Side-chain swaps in a nanobody directed at a polymerase/histidinol phosphatase domain protein

The surface covered by the binder comprised short stretches of helix, the neighbouring loops and strands, and a segment near the target's N-terminus. The target was a polymerase/histidinol phosphatase N-terminal domain-containing protein from Anaerolineae, and the binder was a 117-residue nanobody (VHH). All structures and binding outcomes here were computed, not measured.

Target sequence: MKDNSRTIKAEFHCHTVCSPDSSNQLRPLIHTAHERGLSRLAITDHNKIGCALKAKEIDPELIVVGEEILTTGGELLAYYLSEEIPARLSPMETIERLKKQGAFIAVPHPFDIRRHGWKMDVLLEILPHVDALEVFNARCLRGGLNDRALAFAQEKGMRMQAGSDAHSLVELGLAMVELPAFDNPDELRAALEAGQISGRLLSPWDHLKASASIAFGKVISRK

Starting binder: EVQLVESGGGLVQPGGSLRLSCAASGGTSKNSRMGWFRQAPGKEREFVAAINIIKGSAAYADSVKGRFTISADNSKNTAYLQMNSLKPEDTAVYYCAKNQIINGRDWGQGTLVTVSS

Predicted starting complex, target first:
Amino acid sequence: MKDNSRTIKAEFHCHTVCSPDSSNQLRPLIHTAHERGLSRLAITDHNKIGCALKAKEIDPELIVVGEEILTTGGELLAYYLSEEIPARLSPMETIERLKKQGAFIAVPHPFDIRRHGWKMDVLLEILPHVDALEVFNARCLRGGLNDRALAFAQEKGMRMQAGSDAHSLVELGLAMVELPAFDNPDELRAALEAGQISGRLLSPWDHLKASASIAFGKVISRK
Amino acid sequence: EVQLVESGGGLVQPGGSLRLSCAASGGTSKNSRMGWFRQAPGKEREFVAAINIIKGSAAYADSVKGRFTISADNSKNTAYLQMNSLKPEDTAVYYCAKNQIINGRDWGQGTLVTVSS
């Protein structure tokens, strides 16, 4: 039985080299996560779980196997996957396949339409079928998107999470959740009820550093 | 702007009881979740209990299960922590929190609970 009086820090939204827009190599990512005090790191590459599975083999206690999945209605985050979900299925088909695996399902950056957020009517249809809402995303730089997500989650009584959406190492841990330890989807559902969120938006200067780091990393990794 | 005010702390003997209150005021959002955390001298802040006011479910740290009960009065935007069978190990400053974004926001002053003979 876990001691749920002690909390850990977790990152729920990050990308690796398996995402076309990220340069994060697995071992440097894992090292950075430990240096920044993370005890859990969900790897949520675009429509892929291969890097998450490899990272889980390297550090089974730290890594949660996840995916950021593009549906026809918006993006979903999922944790504790054993089977990759292909892009561009309907929202409900995606959710059904995730539930068959017992995965935890969250909605990232729900109101950021430019980054595959959700139209309200579709969001309301899927809401009873998902576990949490990302109420802070460190890359939601336009004013009010995070505040709108937070107010909506509070109104609906949704579980709340946060993510850096890190595509470079400098971004990792810009948003965290402090919560009781968890090792499976049911424990995560319970732990998030006690979660506390902290987050800082990516500054314009940090954005330039992150973009340069990603470009340099992709040149190196193509060797 | 939401403000959280803790009250009800004090000095109590082992085996005694106290009831902590957390009143929320201000802001435009309704309180959907409230929780209690505590910090003993020289230790890290730890989770005690949380309640989802909309769904009516509660979660507890294992160290307090069976002894502490969290509840809420939706009409008063207030959460309560009933603490029974208090032990010296329960001595701490108790902090109320919403499960919401705290971007560098400091914790409040809290309410001190001291359990000693």
């Amino acid at each position: 039985m876990k001691d749920n009086s002690r909390t850990i820090k977790a990152e729920f939204h990050c990308h690796t080299v398996c995402s076309p827009d990220s340069s994060n190599q697995l071992r440097p990512l894992i090292h950075t996560a430990h240096e920044r005090g993370l005890s859990r790191l969900a790897i949520t590459d675009h429509n892929k779980i291969g890097c998450a599975l490899k990272a889980k083999e390297i550090d089974p206690e730290l890594i949660v196997v996840g995916e950021e999945i593009l549906t026809t209605g918006g993006e979903l985050l999922a944790y504790y996957l054993s089977e990759e979900i292909p892009a561009r299925l309907s929202p409900m088909e995606t959710i059904e396949r995730l539930k068959k695996q017992g995965a935890f399902i969250a909605v990232p950056h729900p109101f950021d339409i430019r980054r595959h957020g959700w139209k309200m009517d579709v969001l309301l249809e899927i809401l009873p079928h998902v576990d949490a809402l990302e109420v802070f995303n460190a890359r939601c730089l336009r004013g009010g998107l995070n505040d709108r997500a937070l107010a909506f989650a509070q109104e609906k009584g949704m579980r709340m999470q946060a993510g850096s959406d890190a595509h470079s190492l400098v971004e990792l841990g810009l948003a965290m959740v402090e919560l009781p330890a968890f090792d499976n989807p049911d424990e995560l559902r319970a732990a998030l009820e006690a979660g506390q969120i902290s987050g800082r938006l990516l500054s314009p200067w940090d954005h330039l550093k992150a973009s340069a780091s990603i470009a340099f990393g992709k040149v190196i990794s193509r060797k | 702007e939401v403000q959280l005010v803790e009250s009800g702390g004090g000095l109590v003997q082992p085996g005694g009881s106290l009831r902590l209150s957390c009143a929320a005021s201000g802001g435009t959002s309704k309180n959907s979740r409230m929780g209690w955390f505590r910090q003993a001298p020289g230790k890290e802040r730890e989770f005690v209990a949380a309640i989802n006011i909309i769904k009516g479910s509660a979660a507890y740290a294992d160290s307090v299960k069976g002894r502490f009960t969290i509840s809420a009065d939706n009409s008063k935007n207030t959460a309560y922590l009933q603490m029974n069978s208090l032990k010296p190990e329960d001595t701490a400053v108790y902090y109320c929190a919403k499960n919401q974004i705290i971007n560098g926001r400091d914790w409040g002053q809290g309410t001190l609970v001291t359990v000693s003979s």

Numbering runs sequentially along each chain, not by an antibody scheme, so any residue above 117 belongs to the target. Each step applied one or more swaps to the best binder so far, called the parent sequence, and was compared with it.

In the starting model, Arg33 of the binder's CDR1 loop formed a salt bridge with target Glu193. CDR2 lay against target Gly157, CDR3 paired its backbone with target Ile197, and the framework contacted target Asn4 and Ser5.

Step 1. With R33Y, K98S and N103Y, the binder was predicted to bind much less strongly. Arg33 had supplied the salt bridge and hydrogen bonds to the target backbone at Gly157 and Met158. In CDR3, Asn103 had bonded to the Gly199 backbone, while Lys98 had no stable contact. The variant could not be docked reliably. Losing the arginine's charge was a plausible cause, but was not tested alone.

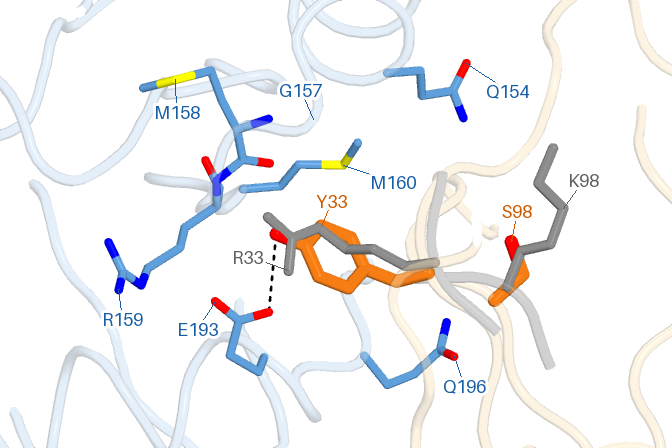
Swaps R33Y and K98S near target Gly157, Met158 and Glu193, with old side chains in gray, new ones in orange and target residues in blue. Throughout, dashed lines are the polar contacts of just the one model drawn; only those that persist from model to model count as bonds in the text.

Step 2. By the model's reckoning, the S29Y, N52Q, N99Q and N103Y variant was a far weaker binder than the parent sequence. Ser29 in CDR1 and Asn52 in CDR2 had only grazed the target, whereas Asn99 and Asn103 had hydrogen-bonded to its backbone at Gly195 and Gly199, respectively. Every replacement was larger and may have fitted poorly, but no dependable complex emerged to show this.

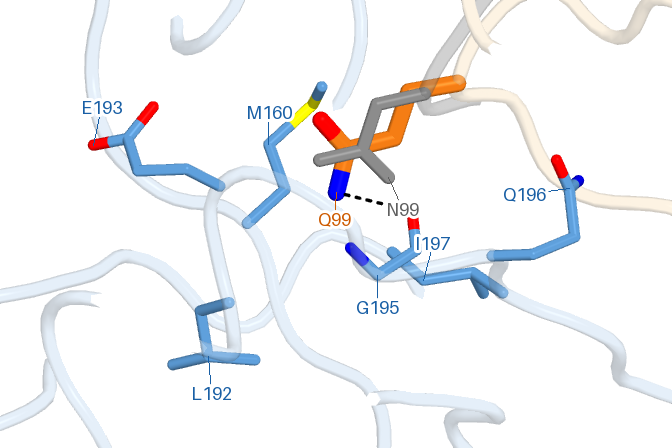
Swap N99Q beside target Gly195, Gln196 and Ile197.

Step 3. The A58T, N99I and I102F variant bound much better in the prediction and became the parent sequence. In CDR3, Ile99 gave up the asparagine's bond to Gly195 and packed against target Ala194 and Gln196. Phe102 rested on target Phe136, Leu150 and Ile197, where Ile102 had made a backbone pairing. Thr58 in CDR2 merely brushed Ala190. The binder shifted, and Arg33 exchanged its salt bridge and its bond to Met158 for backbone bonds at Leu192 and Glu193. Burial of nonpolar surface probably helped, although no single swap could be credited.

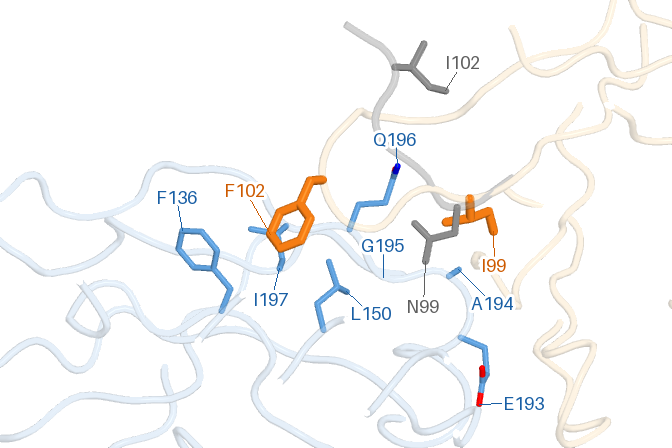
Swaps N99I and I102F near target Phe136, Leu150, Ala194 and Ile197, with the old binder laid onto the new pose.

Step 4. After R33L, F102M and R105M, predicted affinity worsened sharply. Arg33 had been bonded to the target backbone at Leu192, Glu193 and Gly195, which a leucine side chain cannot do. The other swaps removed the ring from the Phe136 patch and the hydrogen bond from CDR3 Arg105 to target Gln196. The model found no convincing placement for the variant.

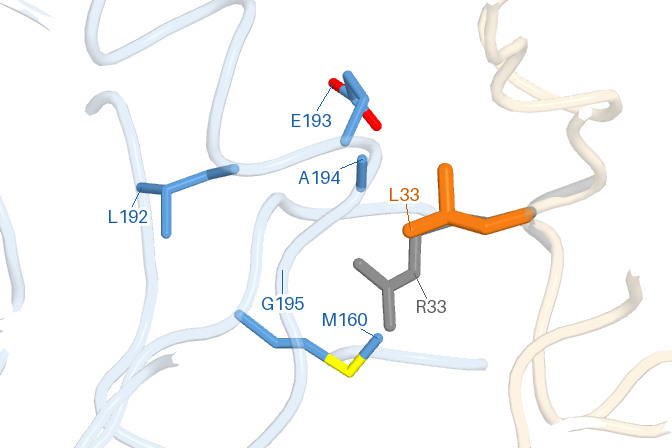
Swap R33L near target Leu192, Glu193 and Gly195, with the variant laid onto the earlier design's pose.

Step 5. Together, I53L, K55R and G104P lowered the computed affinity. In CDR2, position 53 stayed out of contact, and Arg55 packed on Gly157 as the lysine had, while bringing its positive charge close to target Arg159. In CDR3, Pro104 lost the backbone bond that glycine had made to Gln196, and Ile99 and Arg105 stopped packing on that residue. Proline is rigid and lacks an amide hydrogen, so it may have disturbed the loop.

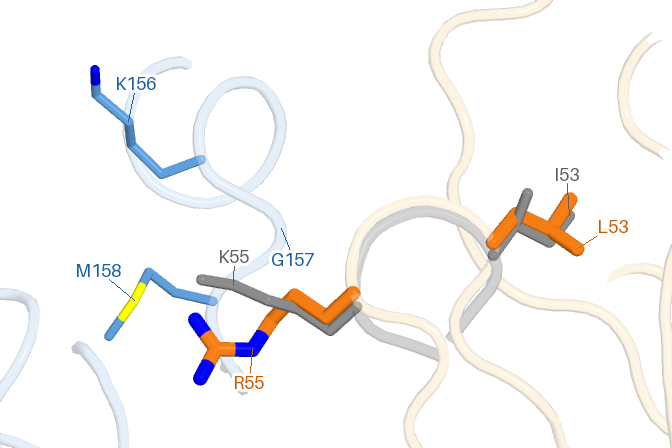
Swaps K55R and I53L near target Lys156, Gly157 and Met158.

Step 6. Modelling suggested that, upon R33Q, I99V and G104E, the binder lost affinity. Gln33 still packed on Glu193 but bonded to the Met158 backbone in place of the arginine's partners. Val99 lay against Met160 and Gly195 rather than Ala194 and Gln196, and Glu104 made no lasting contact. The backbone pairing of binder Ile101 with target Ile197 also disappeared, suggesting a looser hold by CDR3.

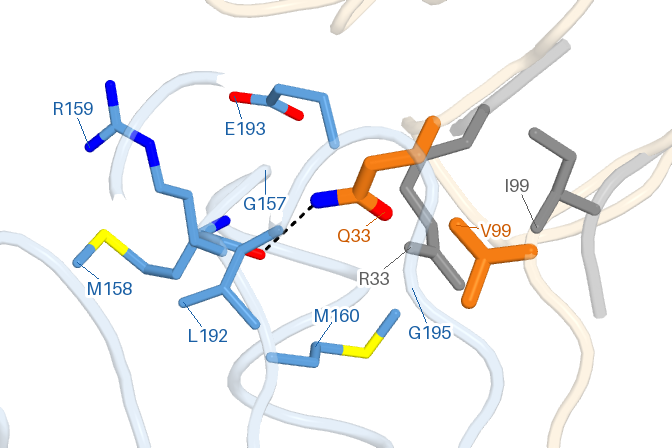
Swaps R33Q and I99V near target Met158, Met160, Glu193 and Gly195.

Step 7. With S32Y alone, the binder was predicted to bind more strongly, and the swap was carried forward. In the parent sequence, this CDR1 serine had no stable contact. The tyrosine packed on target Gln154, Gly157 and Met160 and hydrogen-bonded to the backbone of Ala153 and Met158. A ring with a polar tip appeared to suit this site, where a helix runs into a loop, enough to outweigh the loss of Phe102's contact with Leu150.

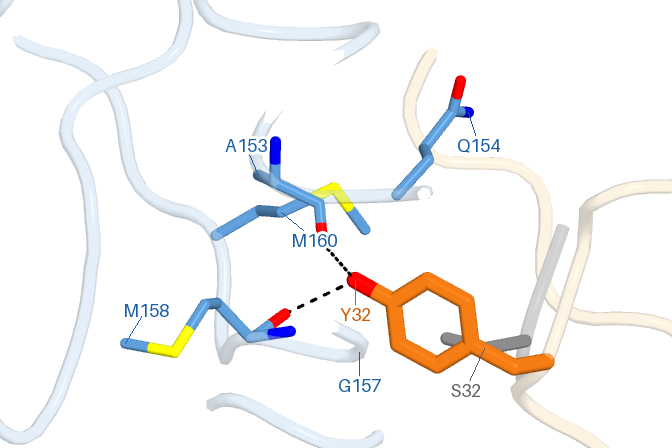
Swap S32Y among target Ala153, Gln154, Gly157, Met158 and Met160.

Step 8. The model rated the N52W, K55R and S57G variant a far weaker binder than the parent sequence. Asn52 and Ser57 in CDR2 had both hydrogen-bonded to target Glu193, and Asn52 also to the Gly157 backbone. These bonds were lost, although Arg55 gained a salt bridge with Glu193. Trp52 lay across target Met158, Arg159 and Met160, while Tyr32 lost much of its contact, possibly crowded by the bulky indole.

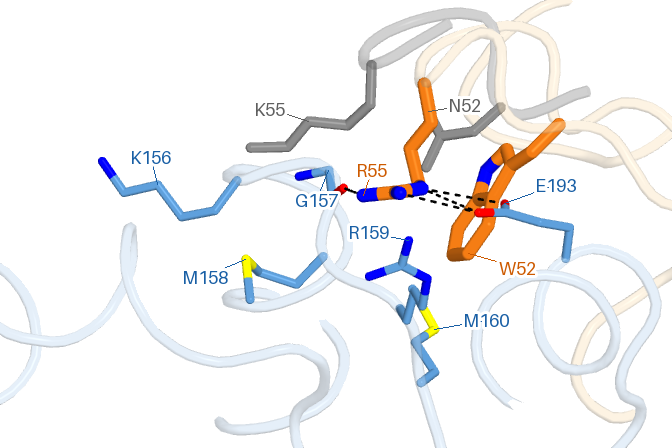
Swaps K55R and N52W near target Gly157, Arg159, Met160 and Glu193.

Step 9. The I101V variant bound about as well as the parent sequence in the prediction and was not adopted. Valine kept the backbone pairing with target Ile197 and the packing on Met160, and its side chain touched Leu150 instead of Ile197. Either branched aliphatic residue seemed adequate here.

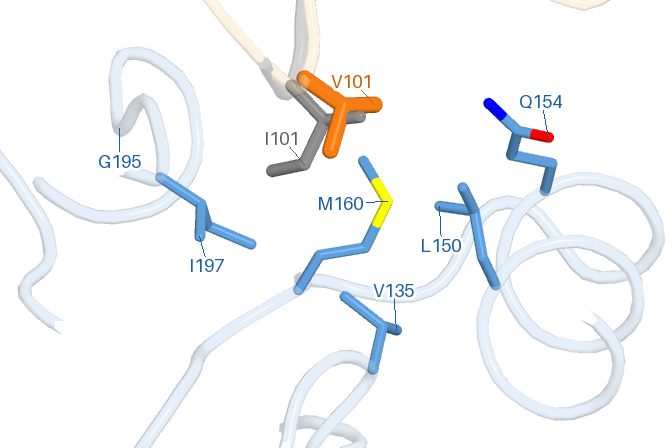
Swap I101V among target Leu150, Met160 and Ile197.

Step 10. Following S57K, I101Y and F102V, computed affinity fell steeply. Lys57 lost the serine's bond to Glu193 and sat near the like-charged target Arg159. Tyr101 lost the backbone pairing with Ile197, and Val102 did not reach Phe136, leaving both in only glancing contact. The pattern suggested that the nonpolar patch suited a compact residue at 101 and a ring at 102 better than the reverse.

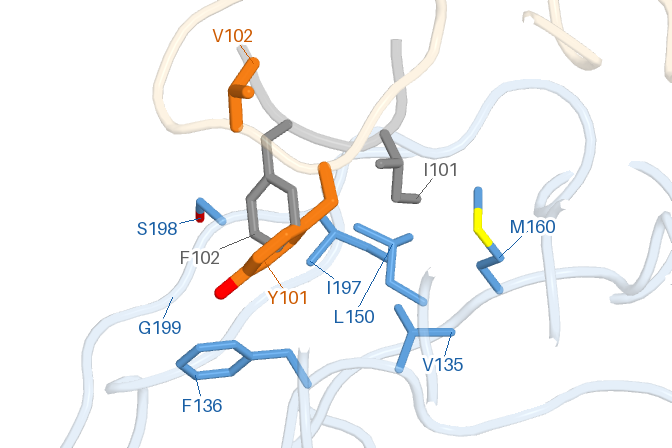
Swaps I101Y and F102V near target Phe136, Leu150, Met160 and Ile197.

Step 11. The combination A59Y, I99L, Q100Y and N103V greatly reduced predicted affinity. Tyr59 extended beyond the alanine's contact with Ala190 to target Asn4, Pro180, Ala191 and Ala194. Tyr100 traded a backbone bond to Gln196 for contacts with Leu150, Gln154 and Met160. Leu99 kept only Ala194, and Val103 lost a marginal contact. The binder shifted, and Tyr32 lost its hold on Gly157 and Met158. The new rings may have gained their contacts at the expense of the existing fit.

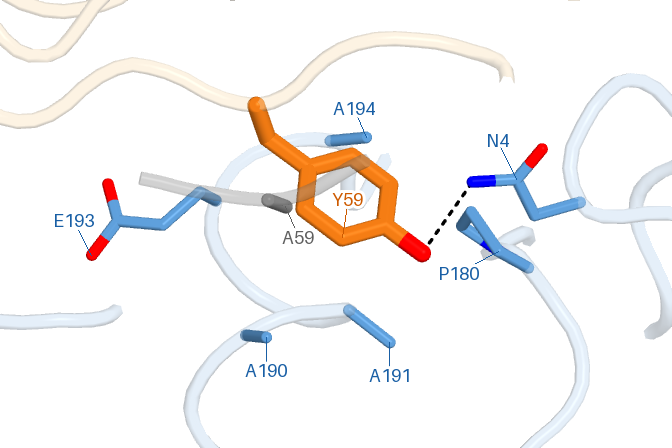
Swap A59Y near target Asn4, Pro180, Ala190 and Ala194.

Step 12. Modelling indicated that, upon K55R, I101V, N103R and R105P, the binder gained affinity, and all four swaps entered the parent sequence. Val101 kept the isoleucine's contacts and added target Leu150, which Phe102 also regained. Arg55 stayed on Gly157 despite the nearby Arg159. Arg103 and Pro105, like their predecessors in the parent sequence, had little contact with the target. Proline may have stiffened CDR3, but the contacts did not clearly explain the gain, and I101V alone had been neutral.

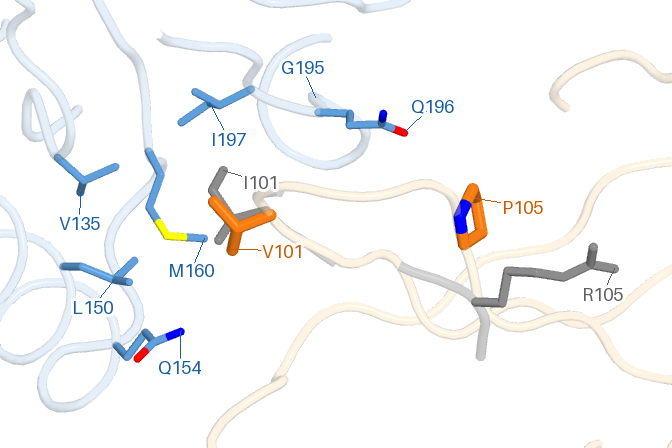
Swaps I101V and R105P near target Leu150, Met160, Gln196 and Ile197.

Step 13. With Y32N, N52K and R55Q, the binder was expected to bind much less strongly. Asn32 kept none of the tyrosine's contacts. Lys52 formed a salt bridge with target Glu193, but the bonds from Asn52 and Ser57 were gone. Gln55 removed the like-charge pairing with Arg159 and bonded to the Gln154 backbone. These favorable electrostatic changes apparently could not offset the lost ring and hydrogen bonds.

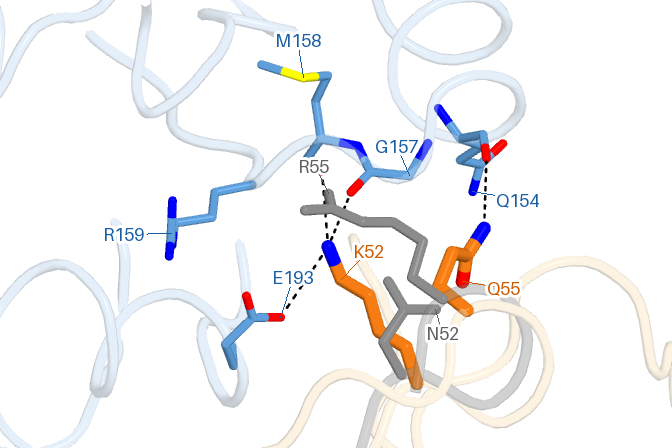
Swaps R55Q and N52K near target Gln154, Gly157, Arg159 and Glu193, with the old binder laid onto the new pose.

Step 14. According to the model, the Y32F, N52D and R55K variant was a far weaker binder, with no reliable docked structure. Phe32 lacked the hydroxyl available for bonding to the target backbone, and Asp52 put a negative charge where asparagine had bonded to Glu193. Both were likelier causes than Lys55, which earlier parent sequences had carried, but neither was isolated.

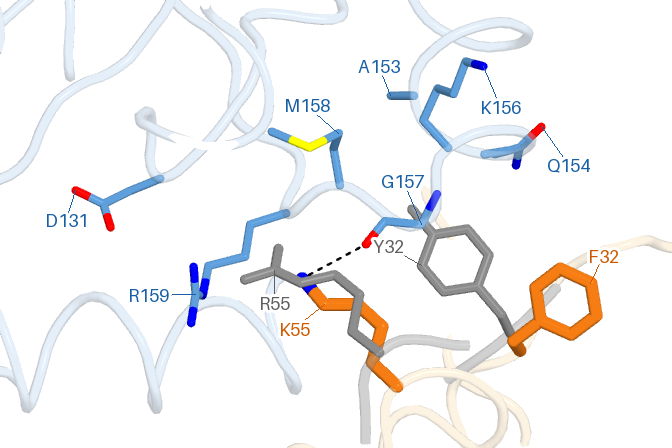
Swaps R55K and Y32F near target Ala153, Gly157, Met158 and Arg159.

Step 15. The R33K variant bound much worse in the prediction. Lysine kept the backbone bond to target Leu192 and the packing on Glu193, but lost the backbone bonds to Glu193 and Gly195 and the contact with Met160. Tyr32 and Asn52 also lost contacts. Because the charge was unchanged, the site probably depended on arginine's broad guanidinium group, which can donate hydrogen bonds in several directions.

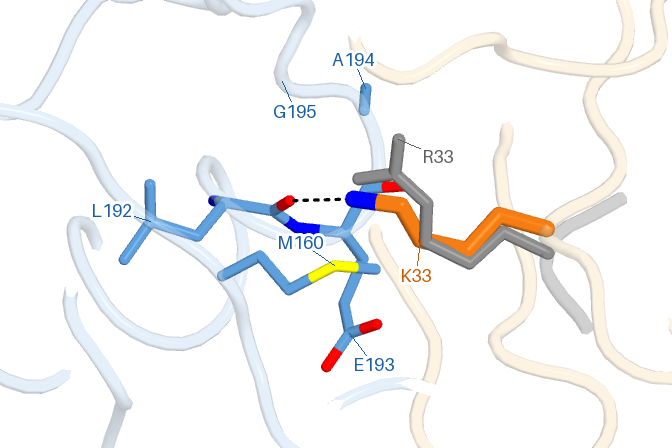
Swap R33K near target Met160, Leu192, Glu193 and Gly195.

Step 16. After A50Y, predicted affinity dropped markedly. The CDR2 alanine had packed on target Glu193, and tyrosine kept that contact and added a hydrogen bond. However, Tyr32 lost its bond to Ala153, and framework Glu46 lost contact with target Ser5. The larger side chain probably pushed the binder out of its close fit.

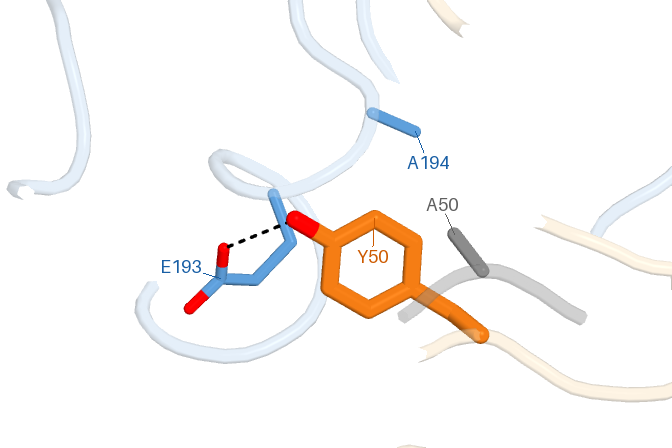
Swap A50Y beside target Glu193 and Ala194.

The best design overall came from step 12 and carried S32Y, K55R, A58T, N99I, I101V, I102F, N103R and R105P. Its interface was modelled with confidence, and its predicted binding was far stronger than that of the starting binder.

Final binder: EVQLVESGGGLVQPGGSLRLSCAASGGTSKNYRMGWFRQAPGKEREFVAAINIIRGSTAYADSVKGRFTISADNSKNTAYLQMNSLKPEDTAVYYCAKIQVFRGPDWGQGTLVTVSS

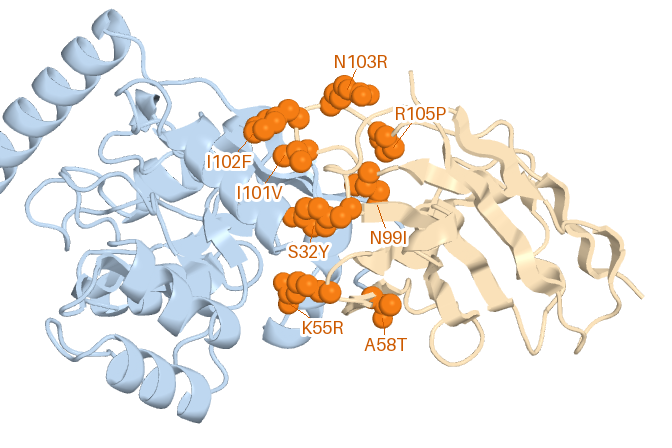
The final complex, with the target in pale blue, the binder in pale orange and side chains that differ from the start as orange spheres.

Against this target, the predictions favored tyrosine at binder position 32 and arginine at 33, both bonding to exposed target backbone. These had the firmest support, from single swaps. Around target Glu193, they favored a small residue at 50 and, less certainly, neutral hydrogen-bonding side chains at 52 and 57. In CDR3, the preferred pattern was isoleucine at 99, valine or isoleucine at 101 with its backbone paired to target Ile197, and phenylalanine at 102 against target Phe136 and Leu150. Framework Glu44, Glu46, Phe47 and Asp62 held the target's N-terminal segment in the final model, but were never varied.

The predictions argued against replacing Arg33, even with lysine, and against bulk at position 50. Large rings at 52, 59, 100 or 101 and replacements of Gly104 appeared only in weaker combinations. An added hydrogen bond or salt bridge was not favored when it came at the cost of the contacts made by Tyr32 and Arg33.